Target, ribosomal RNA large subunit methyltransferase H from Granulosicoccus sp.: MQVGIYAIGRKMPGWVNHACDDYTRRLPRRWQTTVREFTQARGDNSQTILSREADALLAAIPEKAHVVMLDSSGSQWSTEELASQLNRWQQLGRNLIFLVGGAEGLHVRCGEQANEIWSLSRLTFPHPLARVILLEQLYRAQSLNDNHPYHRG

Starting binder, a 65-residue minibinder: GKKKKKKEKNKKLDENIASILARILKIAKKNGDPEDVKEVKEYFMEFLKQAGIHSSSFFKPFLKF

Here is the predicted structure of the unmutated complex.
Amino acid sequence: MQVGIYAIGRKMPGWVNHACDDYTRRLPRRWQTTVREFTQARGDNSQTILSREADALLAAIPEKAHVVMLDSSGSQWSTEELASQLNRWQQLGRNLIFLVGGAEGLHVRCGEQANEIWSLSRLTFPHPLARVILLEQLYRAQSLNDNHPYHRG
Amino acid sequence: GKKKKKKEKNKKLDENIASILARILKIAKKNGDPEDVKEVKEYFMEFLKQAGIHSSSFFKPFLKF
Repeated sequence: MQVGIYAIGRKMPGWVNHACDDYTRRLPRRWQTTVREFTQARGDNSQTILSREADALLAAIPEKAHVVMLDSSGSQWSTEELASQLNRWQQLGRNLIFLVGGAEGLHVRCGEQANEIWSLSRLTFPHPLARVILLEQLYRAQSLNDNHPYHRG
Repeated sequence: GKKKKKKEKNKKLDENIASILARILKIAKKNGDPEDVKEVKEYFMEFLKQAGIHSSSFFKPFLKF
């Protein structure tokens, strides 16, 4: 299973990049986890922006990938539930792709292509933080699967 | 029951995210970038407010300047 994080937004603050690097290094090396940044689209309204971003994101998804969309409409998962999902995803033997929207979220077409829709939190936070939380949550859940003490803290 | 389990799940998720922000803030302070420290602290305080985490001794040390 190779893991790709497709995130809208370039030129992130240094603290975002440092945190993403830190958690990525802690993930299993066999995942070859990468963050691929996509340019925030321009448009007259949110739907035009989101549609253009969806075009780029969906075109980049490998054939037969397992796709997880991050969206507030999705299911919230505990660390235990995410750990169970990670075990299932690893057994599929497919590329695992997470879609992370910008400030405007993601177009509905992304959800139609997704195998799961996951809500990181019911609360509001700045969009650059989403990729950091995603990586940390993956590490925390994998730590549970590996019985590593990190998930307890 | 069911409502109690969801409330406990949400609380744990909120605490996990708060811990991520606290860790980032610690790293930003160590790196000595005052703009990063200011930005991350603002996000941390706003998130704690939304989550109703206002008296936890675990997060109190991260709020000092």

The site on the target includes a helix bearing W15, H18, A19 and D22, a second bearing L129, I133, E136 and R140, and loops around Q76 and L123. The binder meets it with two helices. Helix 1 runs from the Q76 loop past I133 to W15, while helix 2 lies against W15 and L123. Every structure and binding outcome here is predicted, and none is measured.

## Step 1: positions 16 and 17

Compared with the starting design, the binder carrying N16→D/I17→L shows a loss of predicted affinity. Both sites are in helix 1. N16 rests against the target's R140, but D16 only grazes it, despite their opposite charges. L17 keeps the contact with target I133 and adds S121. Neither mutation is kept.

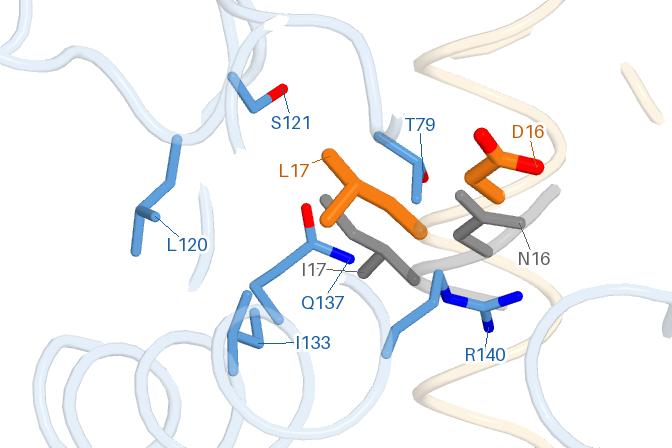
N16→D/I17→L near target I133 and R140, with old side chains in gray, new ones in orange and target residues in blue. These views use one predicted model apiece and draw its polar contacts as dashes; the text follows the consensus of the predictions, so the two can differ.

## Step 2: positions 24 and 39

In this model, I24→V/E39→Q appears to leave the binder better at binding. The smaller V24 stays against target W15 but gives up A19, and neutral Q39 preserves a hydrogen bond to W15. The binder's I27 and N31 now reach target A19 and H18, perhaps because helix 1 settles more closely. Both mutations carry forward.

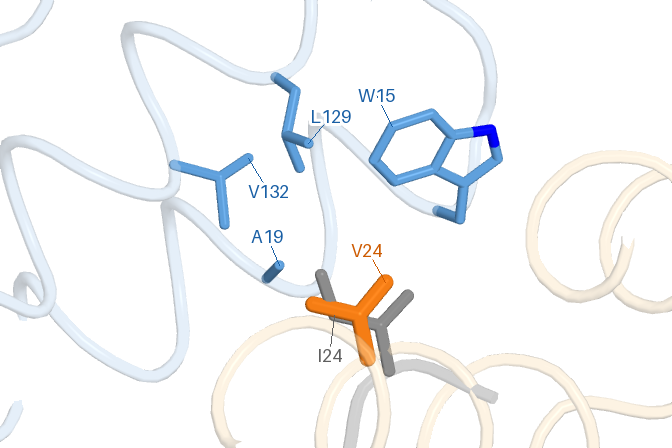
I24→V beside target W15, A19, L129 and V132.

## Step 3: positions 17 and 47

With I17→V/F47→W, the binder is predicted to hold the target far less firmly. Valine, a carbon shorter than isoleucine, scarcely reaches target I133. W47 keeps target L123 and adds F125, but the binder's R23 loses a salt bridge to E136. Thinner hydrophobic contact or an oversized ring could be responsible, and the pair is dropped.

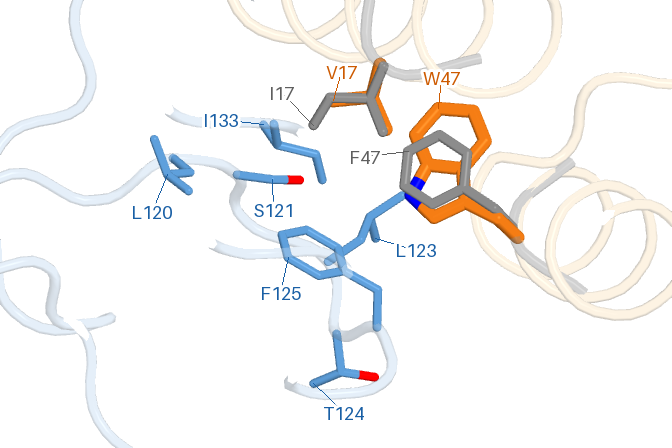
I17→V/F47→W among target L123, F125 and I133.

## Step 4: positions 10 and 31

Introduced into the best design so far, N10→S/N31→Y produces a large loss in predicted binding. The short serine lets go of target R122. N31 hydrogen-bonds to target H18, whereas Y31 spreads across W15, H18, A19 and D22 and bonds to D22. The binder takes a different pose, suggesting that the original arrangement cannot accommodate this pair. It is discarded.

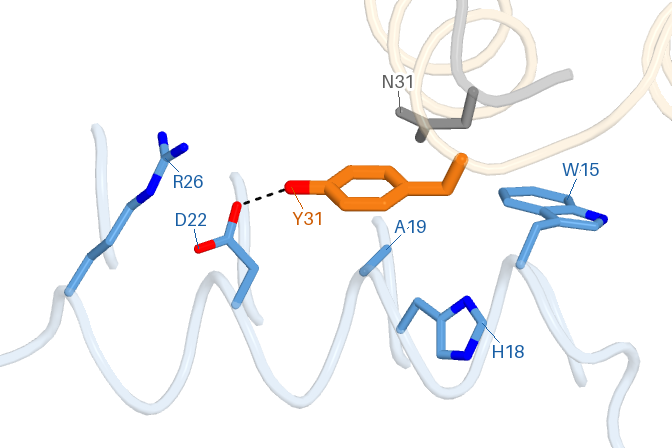
N31→Y near target W15, H18, A19 and D22, with the old binder laid onto the new pose.

## Step 5: positions 10 and 50

If N10→Q/Q50→K is introduced, binding is expected to stay about the same. The longer Q10 remains against target R122 and hydrogen-bonds to it and to Q76. K50 still bonds to the backbone of target T124 but no longer lies against L123. Added hydrogen bonds may bring little where water competes for them. The design stays as it was.

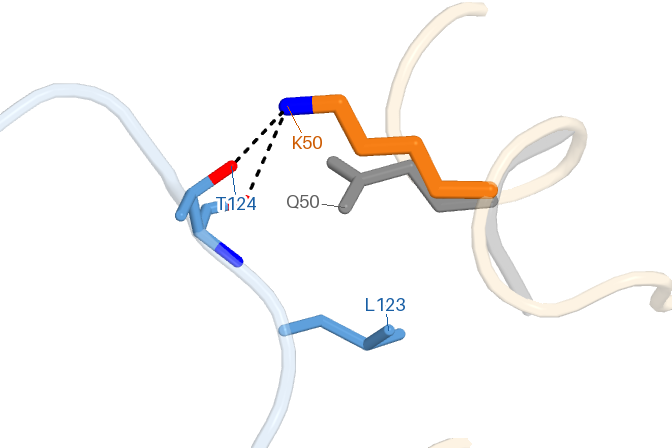
Q50→K beside target L123 and T124.

## Step 6: positions 27 and 39

I27→L/Q39→S makes predicted binding weaker. Leucine touches target A19 just as isoleucine does, but serine is too short to keep glutamine's hydrogen bond to target W15. That lost bond is a plausible cause, though the two mutations are not tested apart. Neither is kept.

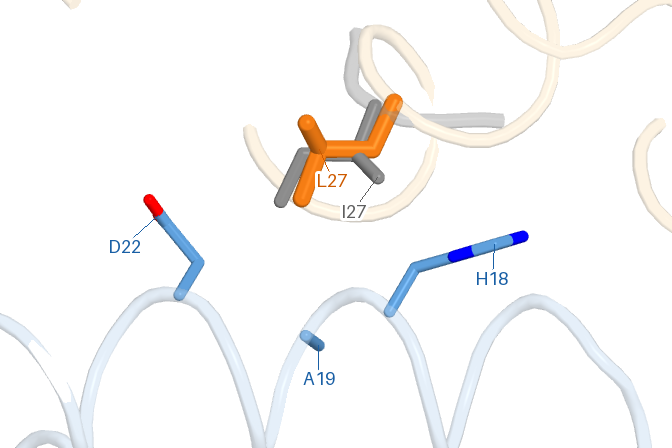
I27→L beside target H18, A19 and D22.

## Step 7: positions 14 and 51

Compared with the best design so far, the binder carrying D14→N/A51→M shows lower computed affinity. Neutralizing D14 removes its salt bridge to target R122, and the binder's K6 now lies near that like-charged arginine. M51 only brushes target L123, as alanine does. The charge change looks the likelier cost, and the pair is dropped.

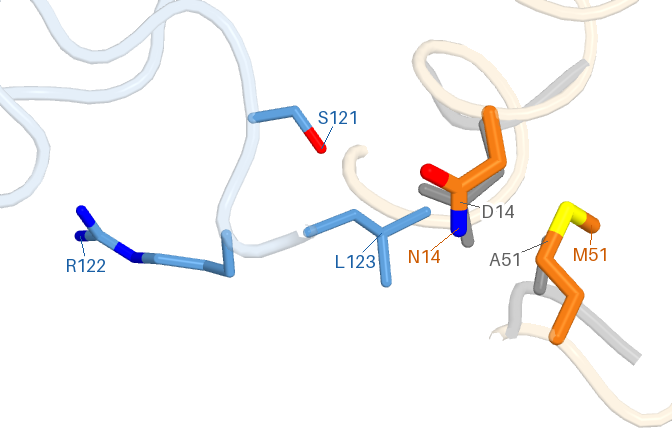
D14→N/A51→M around target S121, R122 and L123.

## Step 8: positions 23 and 47

In this model, R23→Y/F47→A appears to leave the binder much worse at binding. The new tyrosine lies against target E136 and R140, but lacks arginine's salt bridge to E136 and hydrogen bond to Y150. A47 still touches target L123, with far less hydrophobic surface to offer. The pose shifts, and the binder's L21 leaves target L129. Both mutations are discarded.

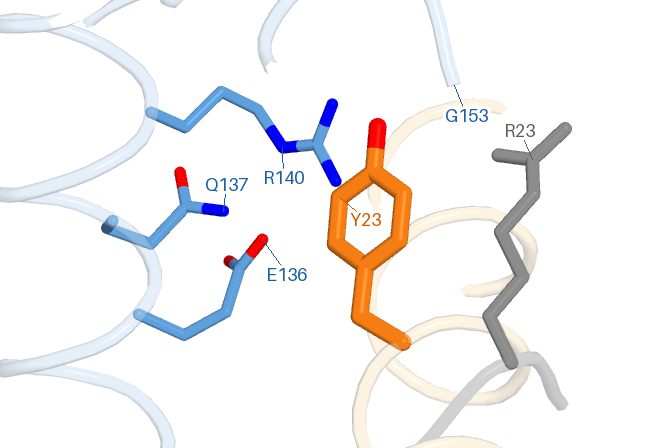
R23→Y near target E136 and R140, with the old binder laid onto the new pose.

## Step 9: positions 16 and 40

With N16→W/V40→D, the modelled binder holds the target less firmly. W16 stays against target R140 and D40 against target W15, but a carboxylate beside that ring probably pays to shed its water. The pose shifts, and the binder's K9 loses target Q76 and W77. The pair is not kept.

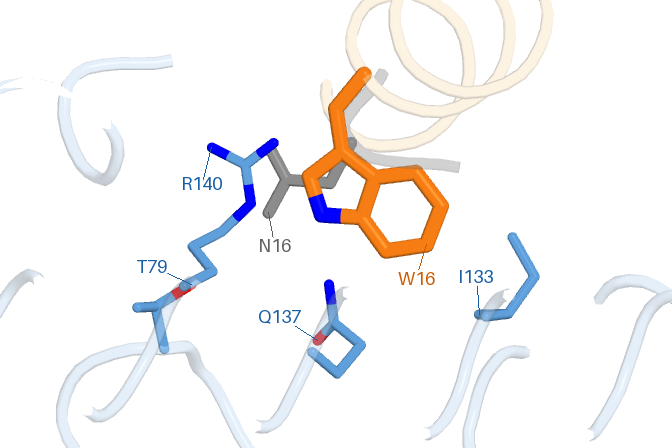
N16→W near target T79, Q137 and R140.

## Step 10: positions 23 and 27

Introduced into the best design so far, R23→H/I27→M produces a gain in predicted binding. Histidine gives up arginine's links to target E136 and Y150, but also escapes the like charge of R140. It hydrogen-bonds to target D22 and rests against the target's Y23. Flexible M27 extends its contact from target A19 to H18 and D22. Both may improve the fit along this helix, and both carry forward.

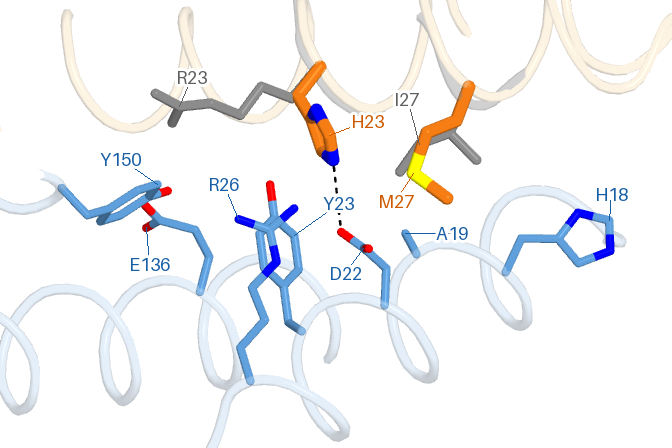
R23→H/I27→M among target H18, A19, D22, Y23 and E136.

## Step 11: positions 31 and 47

If N31→Y/F47→H is introduced, binding is expected to weaken. Y31 again trades the hydrogen bond to target H18 for one to D22 and broad contact from W15 to D22. The more polar H47 leaves target L123 to bond with the T124 backbone. As in step 4, the pose moves, hinting that tyrosine is too bulky here. The pair is dropped.

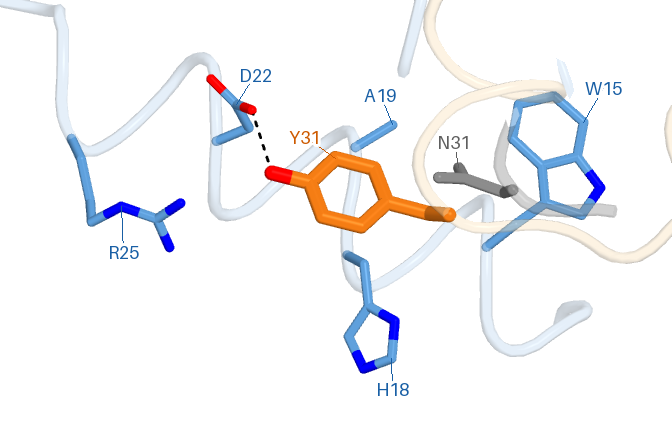
N31→Y near target W15, H18 and D22, with the old binder laid onto the new pose.

## Step 12: positions 28 and 40

A28→V/V40→L makes predicted binding much weaker. V28 reaches target W15, which alanine does not steadily touch, and L40 puts a larger group against the same ring. The binder loses the hydrogen bonds from N31 to target H18 and from D36 to the W15 backbone, which suggests crowding. Neither mutation is kept.

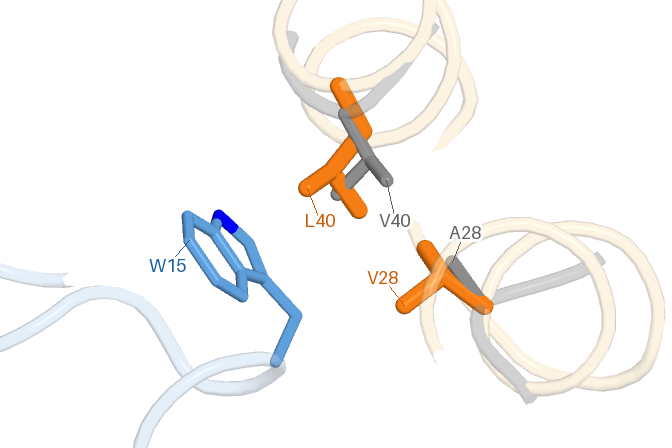
A28→V/V40→L around target W15.

## Step 13: positions 20 and 47

Against the best design so far, the binder carrying I20→S/F47→H shows a drop in predicted affinity. S20 hydrogen-bonds to target E136 and Q137 but abandons I133, while H47 scarcely reaches target L123. The new polar bonds apparently cannot replace the hydrophobic contact lost, and the pair is discarded.

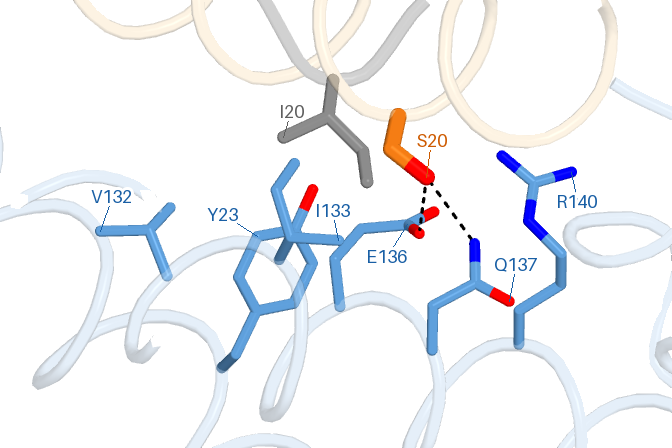
I20→S beside target I133, E136 and Q137.

## Step 14: positions 36 and 51

In this model, D36→A/A51→R appears to leave the binder far worse at binding. A36 still touches target W15 but cannot hydrogen-bond to its backbone as aspartate does. R51 brings a charged side chain against the nonpolar target L123, and the binder's I17 slips from I133 to F125. Either mutation could be costly, and neither is kept.

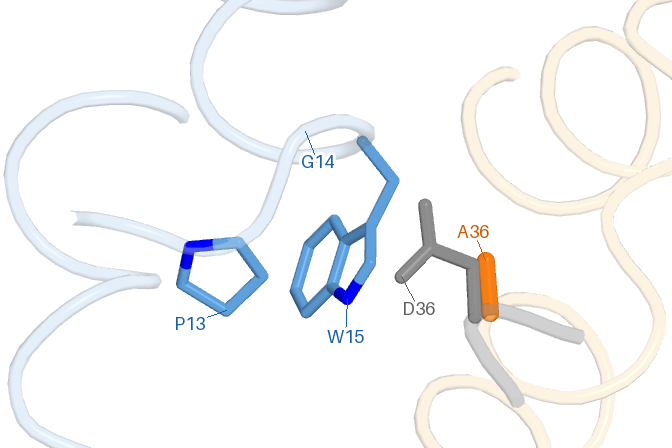
D36→A beside target P13, G14 and W15.

## Step 15: positions 13 and 27

With L13→Q/M27→I, the binder is predicted to hold the target about as firmly. Q13 turns a glancing contact into a hydrogen bond to the backbone of target W77. I27 covers target H18, A19 and D22 just as methionine does. This hints that H23 matters more to the gain in step 10, although Q13 could be masking a loss. The design is unchanged.

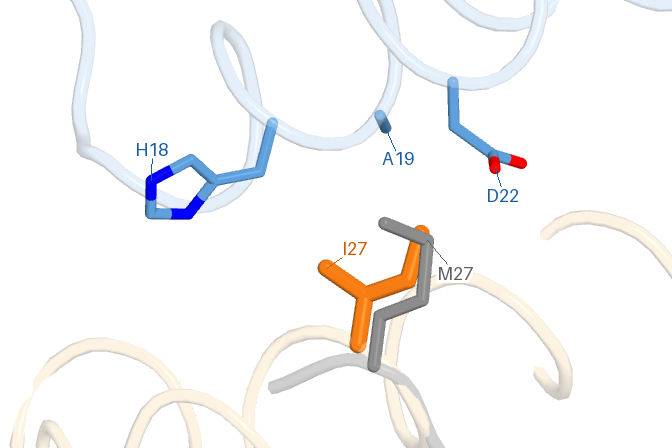
M27→I beside target H18, A19 and D22.

## Step 16: positions 9 and 24

Introduced into the best design so far, K9→L/V24→A produces no net change in predicted binding. L9 stays against target Q76 and S78 but loses lysine's hydrogen bond to Q76 and salt bridge to E81. A24 still touches target W15. The binder's H23 loses its contacts while I17 gains target F125, so the effects may cancel. The pair is not adopted.

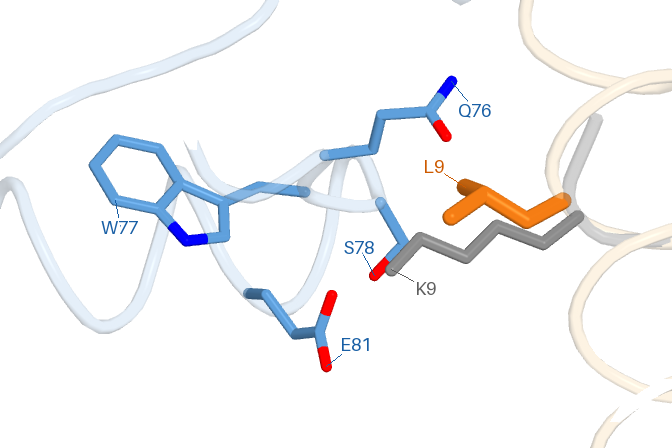
K9→L near target Q76, S78 and E81.

## The final design

The best design overall comes from step 10. It carries R23→H/I24→V/I27→M/E39→Q and is predicted to bind better than the start, with a confidently modelled interface.

Final sequence: GKKKKKKEKNKKLDENIASILAHVLKMAKKNGDPEDVKQVKEYFMEFLKQAGIHSSSFFKPFLKF

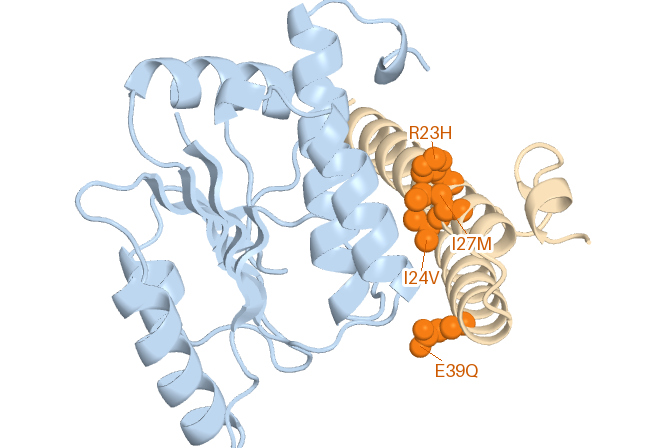
The final complex, with the target in pale blue, the binder in pale orange and the mutated side chains as orange spheres.

## What this target wants

Because the mutations come in pairs, single-position preferences remain inferences. Around target W15, the predictions favor compact nonpolar residues at binder positions 24, 28 and 40, edged by hydrogen bonds from D36 and Q39. Along the same target helix, they favor histidine at binder position 23, methionine or isoleucine at 27, and asparagine at 31.

Elsewhere, they favor keeping the binder's I17 and I20 against target I133, F47 against L123, and acidic D14 opposite R122. Binder positions 9, 13 and 50 appear more tolerant.

The changes to avoid, on these predictions, are added bulk or charge against target W15, tyrosine at binder position 31, long side chains at 51, and trading hydrophobic contact at 20 or 47 for hydrogen bonds.